User: The target is a GntR family transcriptional regulator from Cupriavidus, and the binder is a nanobody. What does the site look like?

Target sequence: MAARLDNFSELARRRGMTPASERVAFERRRATTQEAAALALPDADEIVRLTRLRKADGQIFWMDVTTLALAVLPDASAIGESLYAYLERIGKPVLRVTEKLRAIVATEELAARLGIEPGEPLLHIRRTGYTHDDQPVELTDAYYLNDFYELTP

Starting nanobody: EVQLVESGGGLVQPGGSLRLSCAASGRTDSIILYGWFRQAPGKGRELVASIIVPFGLTYYPDSVEGRFTISRDNAKRMVYLQMNSLRAEDTAVYYCAAAERLGGFLFRWYWGQGTQVTVSS

Co-folded model of the target and the binder:
């Protein structure tokens, strides 16, 4: 269930909408024990967290919070249009992903970022991307809005 | 479209047990997750259990871990919530919910009408 930027952009354009991604936060800190384990890093090693809103015509469809080692993404502007294309360019292509799906309710902070009410249900997908030799390279928490979309006439 | 109907709520003493049931009907083929949510008066809605279709992987928040169990009977199209060791703070309206995948990154939630659980001496 990986949402690729090029897939989203193509789907949005087919619907006559203008796709966009908005970088809303970029944070550098030391990894928690869980983050370090998930990324196969030394405990408390430096990581970055990149928060992006995925939009079409101003409508938010989901939000990504991506965690990577600082050494992998020292400068957020280097990403360009796609995180996965960037990772490929630096020799760390995502070759395999694992995903874990959960239901959550929007906290006040998450609701504010998504433009919804606290307590609204969301689907949360945690993805780990692996590169060569099954080395984890990115951990993404994606939060999908409850969107009413009629697929039939 | 999916309809969900809860039953099994009621009044119970602290330390007691209840089993909630949720009957699912309609087009359930695209449901990827069932969940139980609760809402006490004046409080926000809270997830208390979820189960992923078809793998059956469950999730519980810390507040109910070890006390609540979600399960499914696929043949009967039923979802259950077994609630043990009930406490006063578990008092709430409990809602069955289902998430349908519509395509790509689009999802739709369905809700039951809710069933009241009251834990009181």
């Amino acid at each position: 269930m990986a949402a690729r930027l090029d897939n989203f952009s193509e789907l949005a354009r087919r619907r006559g909408m203008t796709p966009a991604s908005e970088r809303v936060a970029f944070e550098r800190r030391r990894a928690t024990t869980q983050e370090a384990a998930a990324l196969a890093l030394p405990d408390a090693d430096e990581i970055v967290r990149l928060t992006r809103l995925r939009k079409a015509d101003g409508q938010i469809f989901w939000m990504d919070v991506t965690t990577l080692a600082l050494a992998v993404l020292p400068d957020a502007s280097a990403i360009g249009e796609s995180l996965y294309a960037y990772l490929e360019r630096i020799g760390k292509p995502v070759l395999r992903v694992t995903e874990k799906l959960r239901a959550i309710v929007a906290t006040e902070e998450l609701a504010a970022r998504l433009g919804i009410e606290p307590g609204e249900p969301l689907l949360h997908i945690r993805r780990t991307g692996y590169t060569h030799d099954d080395q984890p390279v990115e951990l993404t928490d994606a939060y999908y809005l409850n969107d009413f979309y009629e697929l039939t006439p | 479209e999916v309809q969900l109907v809860e039953s099994g709520g009621g009044l119970v003493q602290p330390g007691g047990s209840l089993r909630l049931s949720c009957a699912a009907s309609g087009r359930t083929d695209s449901i990827i997750l069932y969940g139980w949510f609760r809402q006490a008066p004046g409080k926000g809605r809270e997830l208390v259990a979820s189960i992923i279709v078809p793998f059956g992987l469950t999730y519980y928040p810390d507040s109910v871990e070890g006390r609540f169990t979600i399960s499914r009977d696929n043949a009967k199209r039923m979802v259950y919530l077994q609630m043990n060791s009930l406490r006063a703070e578990d008092t709430a309206v409990y809602y069955c919910a289902a998430a349908e995948r519509l395509g790509g990154f689009l999802f739709r939630w369905y809700w039951g009408q809710g069933t009241q659980v009251t834990v009181s001496s």

Expert: The site spans target strands carrying F61, W62, L101 to A103, V105, P121 to L123 and Y144, helical residues including N7, F8 and L11, and the loop from L145 to Y149. The nanobody meets it with all three CDR loops and some framework. Numbering runs sequentially along each chain, not by an antibody scheme. None of these binders has been made or assayed, so every structure and outcome is a prediction.

User: What does F107Y do in the binder's CDR3?

Expert: It is predicted to be harmful. F107 rests against target L123 and Y144 and shares a backbone hydrogen bond with target D147. Tyrosine keeps the packing and adds target I125, but the hydrogen bond disappears and binder F105 leaves target F8. The extra hydroxyl may shift the loop.

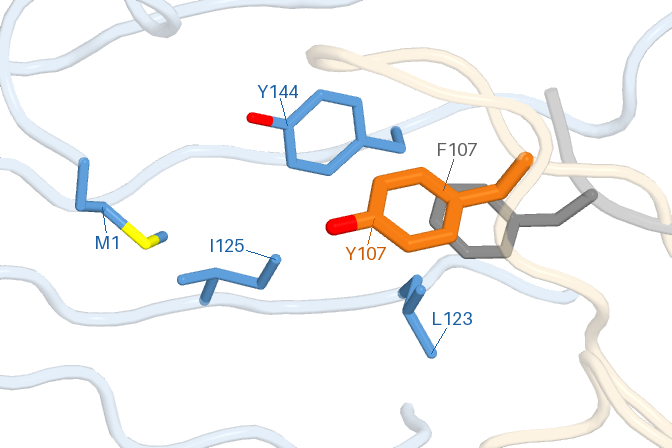
F107Y, with the old side chain in gray, the new one in orange, and target M1, L123, I125 and Y144 in blue. In every panel, a dashed line is a polar contact in that particular model; a bond that most other predictions lack is treated as absent in the text.

User: And W109S, in the same loop?

Expert: This mutation is predicted to be very harmful. W109 touches target A103, P121, L123 and N146, and its backbone hydrogen-bonds to N146. With serine, the nanobody has no reliable placement, probably because so small a side chain cannot cover this largely nonpolar patch.

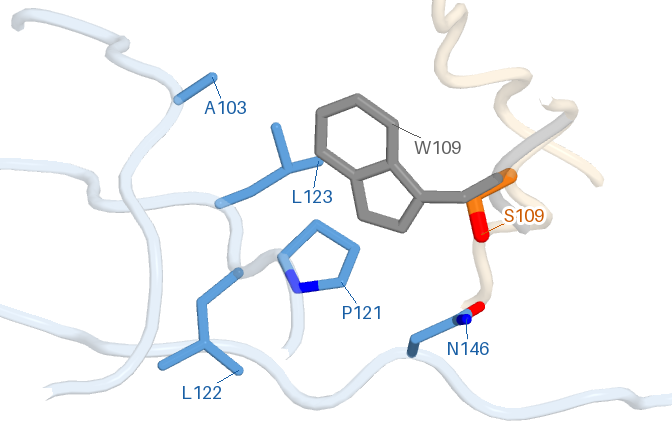
W109S laid onto the earlier design's pose, with target A103, P121, L123 and N146.

User: What about I52H in CDR2?

Expert: It is predicted to be harmless but no improvement, so the starting design remains the current lead. Both isoleucine and histidine lie against target L101, suggesting that this contact tolerates a more polar side chain.

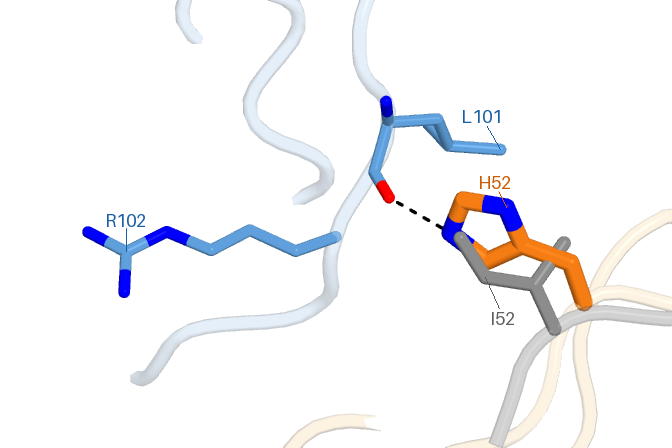
I52H beside target L101 and R102.

User: How does A99E in CDR3 fare?

Expert: The prediction is that it is severely harmful. Binder A99 sits against target L123, whereas the mutant cannot be docked with confidence. Burying a negative charge beside a leucine is a likely cost.

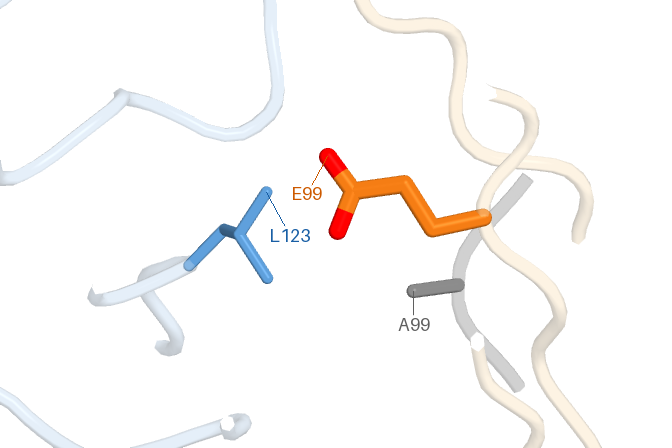
A99E with target L123.

User: And L33E in CDR1?

Expert: It too is predicted to be very harmful. Binder L33 covers target A103, and glutamate leaves the complex without a dependable arrangement. Alanine's methyl group presumably offers the carboxylate nothing to replace its lost water.

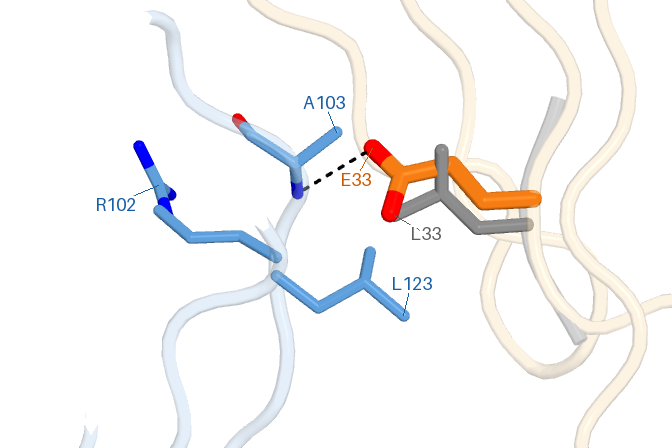
L33E near target R102, A103 and L123.

User: What happens with G104P in CDR3?

Expert: G104P is predicted to be helpful, and this mutant becomes the current lead. Neither glycine nor proline touches the target consistently here, so contacts do not explain the gain. Proline restricts the backbone and may hold the loop in a suitable shape.

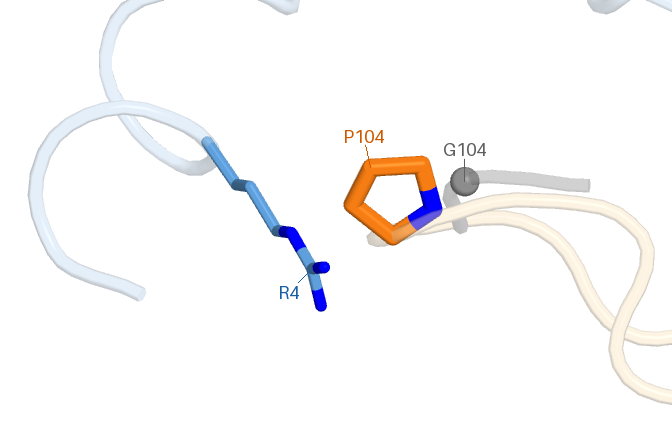
G104P with target R4.

User: What about its neighbor, with F105K?

Expert: That is predicted to be harmful. In the current lead, F105 nestles among target L5, F8, W62 and Y144, and lysine retains only W62 and Y144. Binder Y59 leaves target R102, and the backbone hydrogen bonds from binder F107 and W109 vanish. New contacts, including a salt bridge from binder R101 to target E99, apparently do not compensate. A charge may sit poorly in this aromatic patch.

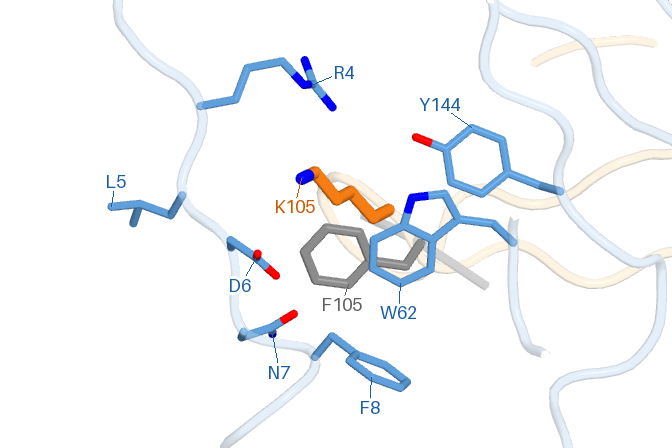
F105K among target L5, F8, W62 and Y144.

User: How does A99L turn out?

Expert: It is predicted to be helpful, making A99L/G104P the current lead. Leucine meets target L123 as alanine does, while binder W109 gives up its own contact with that residue. The larger nonpolar side chain plausibly fills the space better, without the charge that glutamate brings.

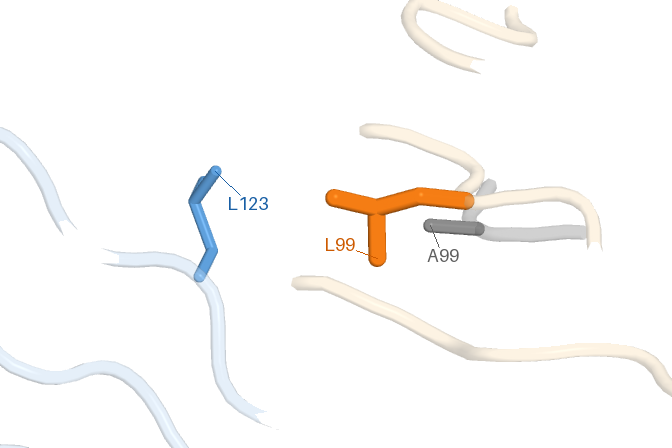
A99L beside target L123.

User: And F105L on that background?

Expert: The mutation is predicted to be strongly harmful. Leucine still reaches target F8, W62 and Y144, trading N7 for L5. Elsewhere, binder L102 and R108 lose their packing and salt bridge, respectively, with target D147, and binder L106 leaves target F61. Despite new contacts with target E99 and I125, the branched side chain seems to unsettle the surrounding loop.

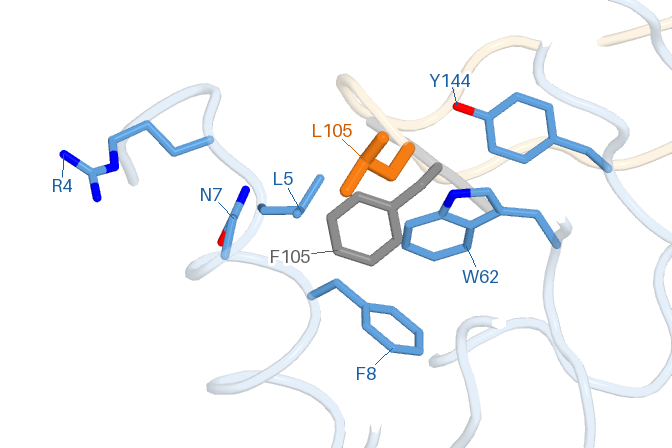
F105L with target L5, N7, F8, W62 and Y144.

User: What does R108K do in CDR3?

Expert: It is predicted to be very harmful. R108 forms a salt bridge with target D147 and leans on target E150, while lysine merely grazes target Y149. Binder F107 also loses its backbone hydrogen bond, and binder L102 and L106 lose packing. Positive charge alone appears insufficient without arginine's reach and flat guanidinium group.

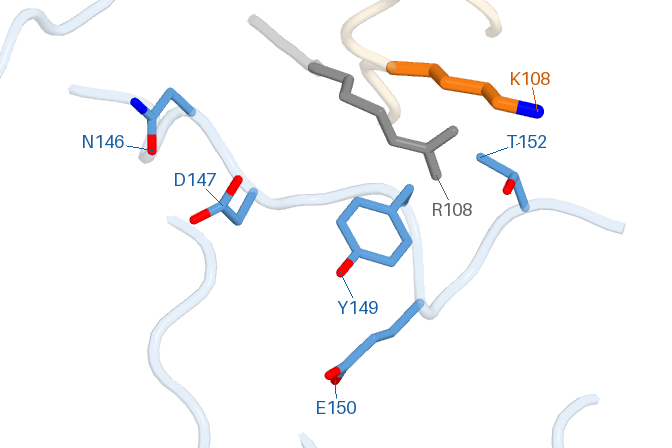
R108K near target D147, Y149 and E150.

User: What about W109F?

Expert: This is predicted to be severely harmful. Tryptophan spans target A103, P121 and N146 in the current lead, and the phenylalanine mutant has no trustworthy docked position. A smaller aromatic ring is apparently not enough here.

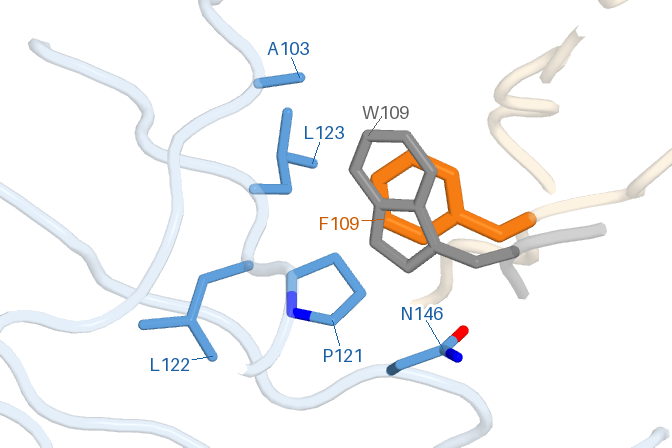
W109F with target A103, P121, L123 and N146.

User: And F107N?

Expert: F107N is predicted to be highly harmful. Asparagine keeps the backbone hydrogen bond with target D147 and adds a bond to the backbone of target L145, but abandons target L123 and Y144. Binder W109 also loses its bond to target N146. The new polar contact seems a poor exchange for the ring's packing.

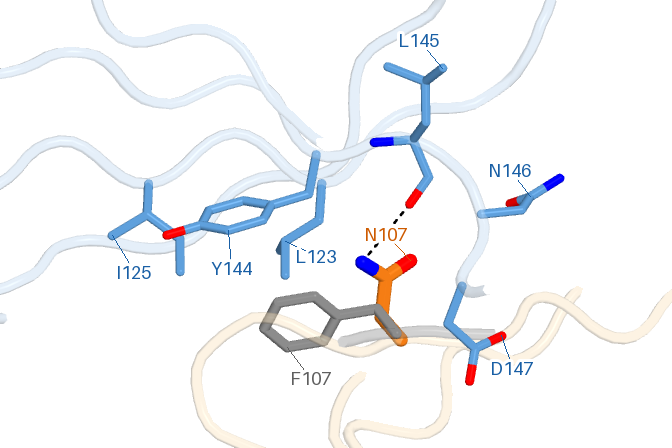
F107N among target L123, Y144, L145 and D147.

User: How does F105G fare?

Expert: It is predicted to be helpful, and the current lead is now A99L/G104P/F105G. Phenylalanine presses against target N7, F8, W62 and Y144, whereas glycine only brushes target A3, F61, W62 and Y144, so its own contacts do not explain the gain. In this design, binder P104 lies against target N7 and F8. Glycine may permit a turn beside the proline that phenylalanine, lysine and leucine disfavor.

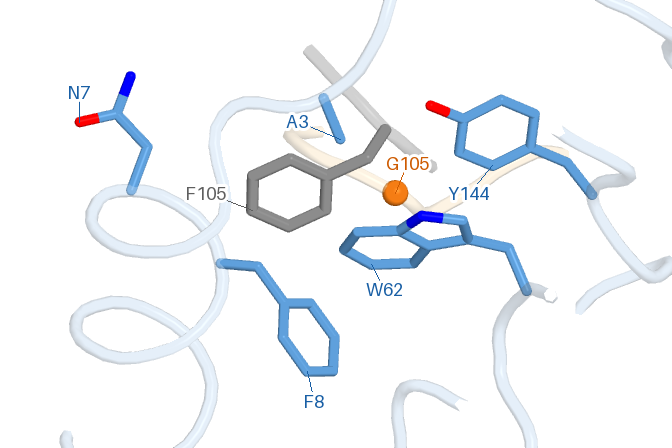
F105G with target A3, N7, F8, W62 and Y144.

User: What does R108K do in this setting?

Expert: Here it is predicted to be harmful. Arginine makes both a salt bridge with target D147 and a hydrogen bond to its backbone. Lysine instead touches and hydrogen-bonds to target Y149. Binder L106 gains target F148 and L151, but binder L102 leaves D147 and W109 loses its bond to target N146. Engaging D147 again seems to matter more.

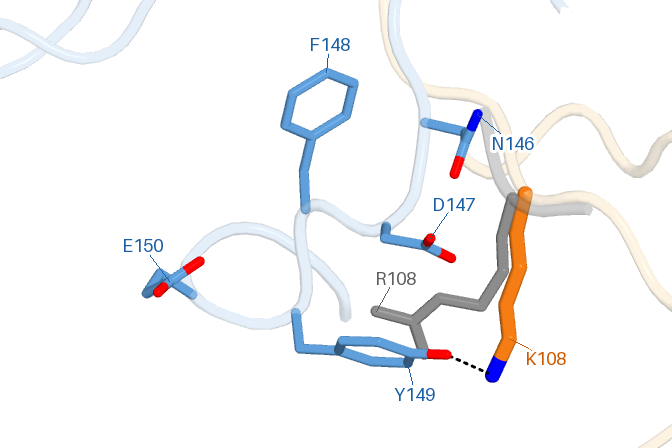
R108K beside target N146, D147, F148 and Y149.

User: And W109F on the current lead?

Expert: Once more it is predicted to be very harmful. Tryptophan's contacts with target A103, P121 and N146 give way to an uncertain placement of the whole nanobody. Together with the serine mutant, this suggests the position needs the full indole ring.

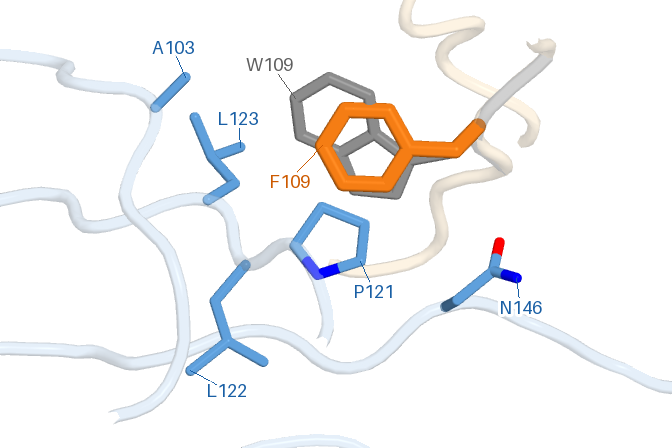
W109F laid onto the earlier design's pose, with target A103, P121, L123 and N146.

User: What about R101Q in CDR3?

Expert: It is predicted to be harmless, changing little, and is not carried forward. Binder R101 only skims target M1, and glutamine makes no lasting contact, so there is probably little to lose.

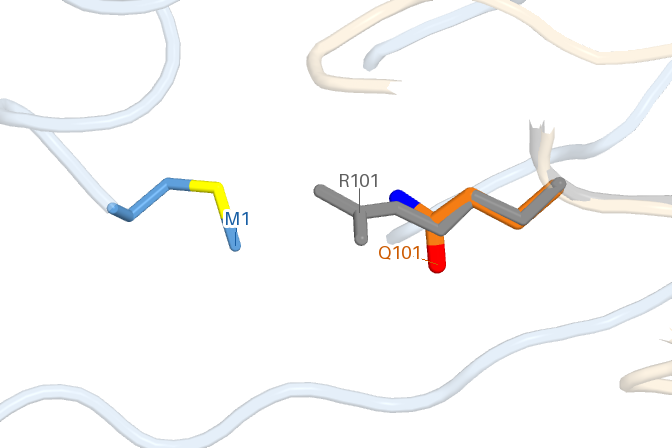
R101Q with target M1.

User: Which design comes out best overall?

Expert: A99L/G104P/F105G, which is predicted to be far better than the start and has a confidently modelled interface.

Its sequence: EVQLVESGGGLVQPGGSLRLSCAASGRTDSIILYGWFRQAPGKGRELVASIIVPFGLTYYPDSVEGRFTISRDNAKRMVYLQMNSLRAEDTAVYYCAALERLGPGLFRWYWGQGTQVTVSS

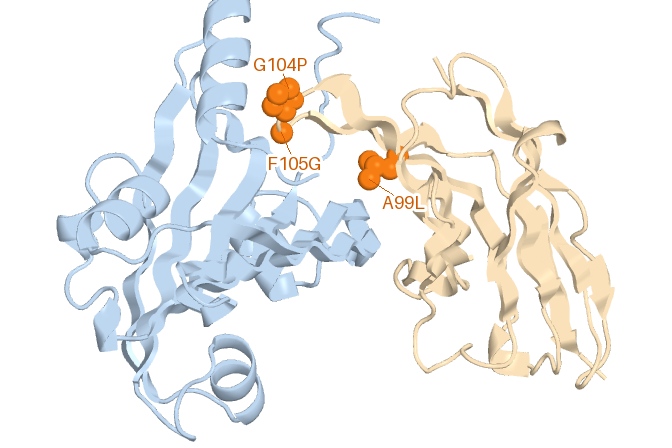
The final complex, with the target in pale blue, the binder in pale orange and the side chains changed by A99L/G104P/F105G as orange spheres.

User: So what does this target want from a binder?

Expert: The predictions favor nonpolar coverage of the target's strands, with precise polar contacts along the neighboring loop. In the binder, that means tryptophan at 109 over target A103 and P121, phenylalanine at 107 against target L123 and Y144, leucine at 99 on target L123, and leucine at 33 on target A103. Binder framework residues F37, L47 and W111 extend the packing, though no mutant probes them.

On the polar side, they favor arginine at binder position 108 paired with target D147, plus backbone hydrogen bonds from binder F107 and W109 to target D147 and N146. Within CDR3, proline at 104 followed by glycine at 105 is preferred, while histidine at CDR2 position 52 and glutamine at CDR3 position 101 are tolerated.

They argue against glutamate at binder positions 33 and 99, lysine or leucine at 105, and small polar residues at 107 and 109. Even the conservative swaps F107Y, R108K and W109F are expected to weaken binding.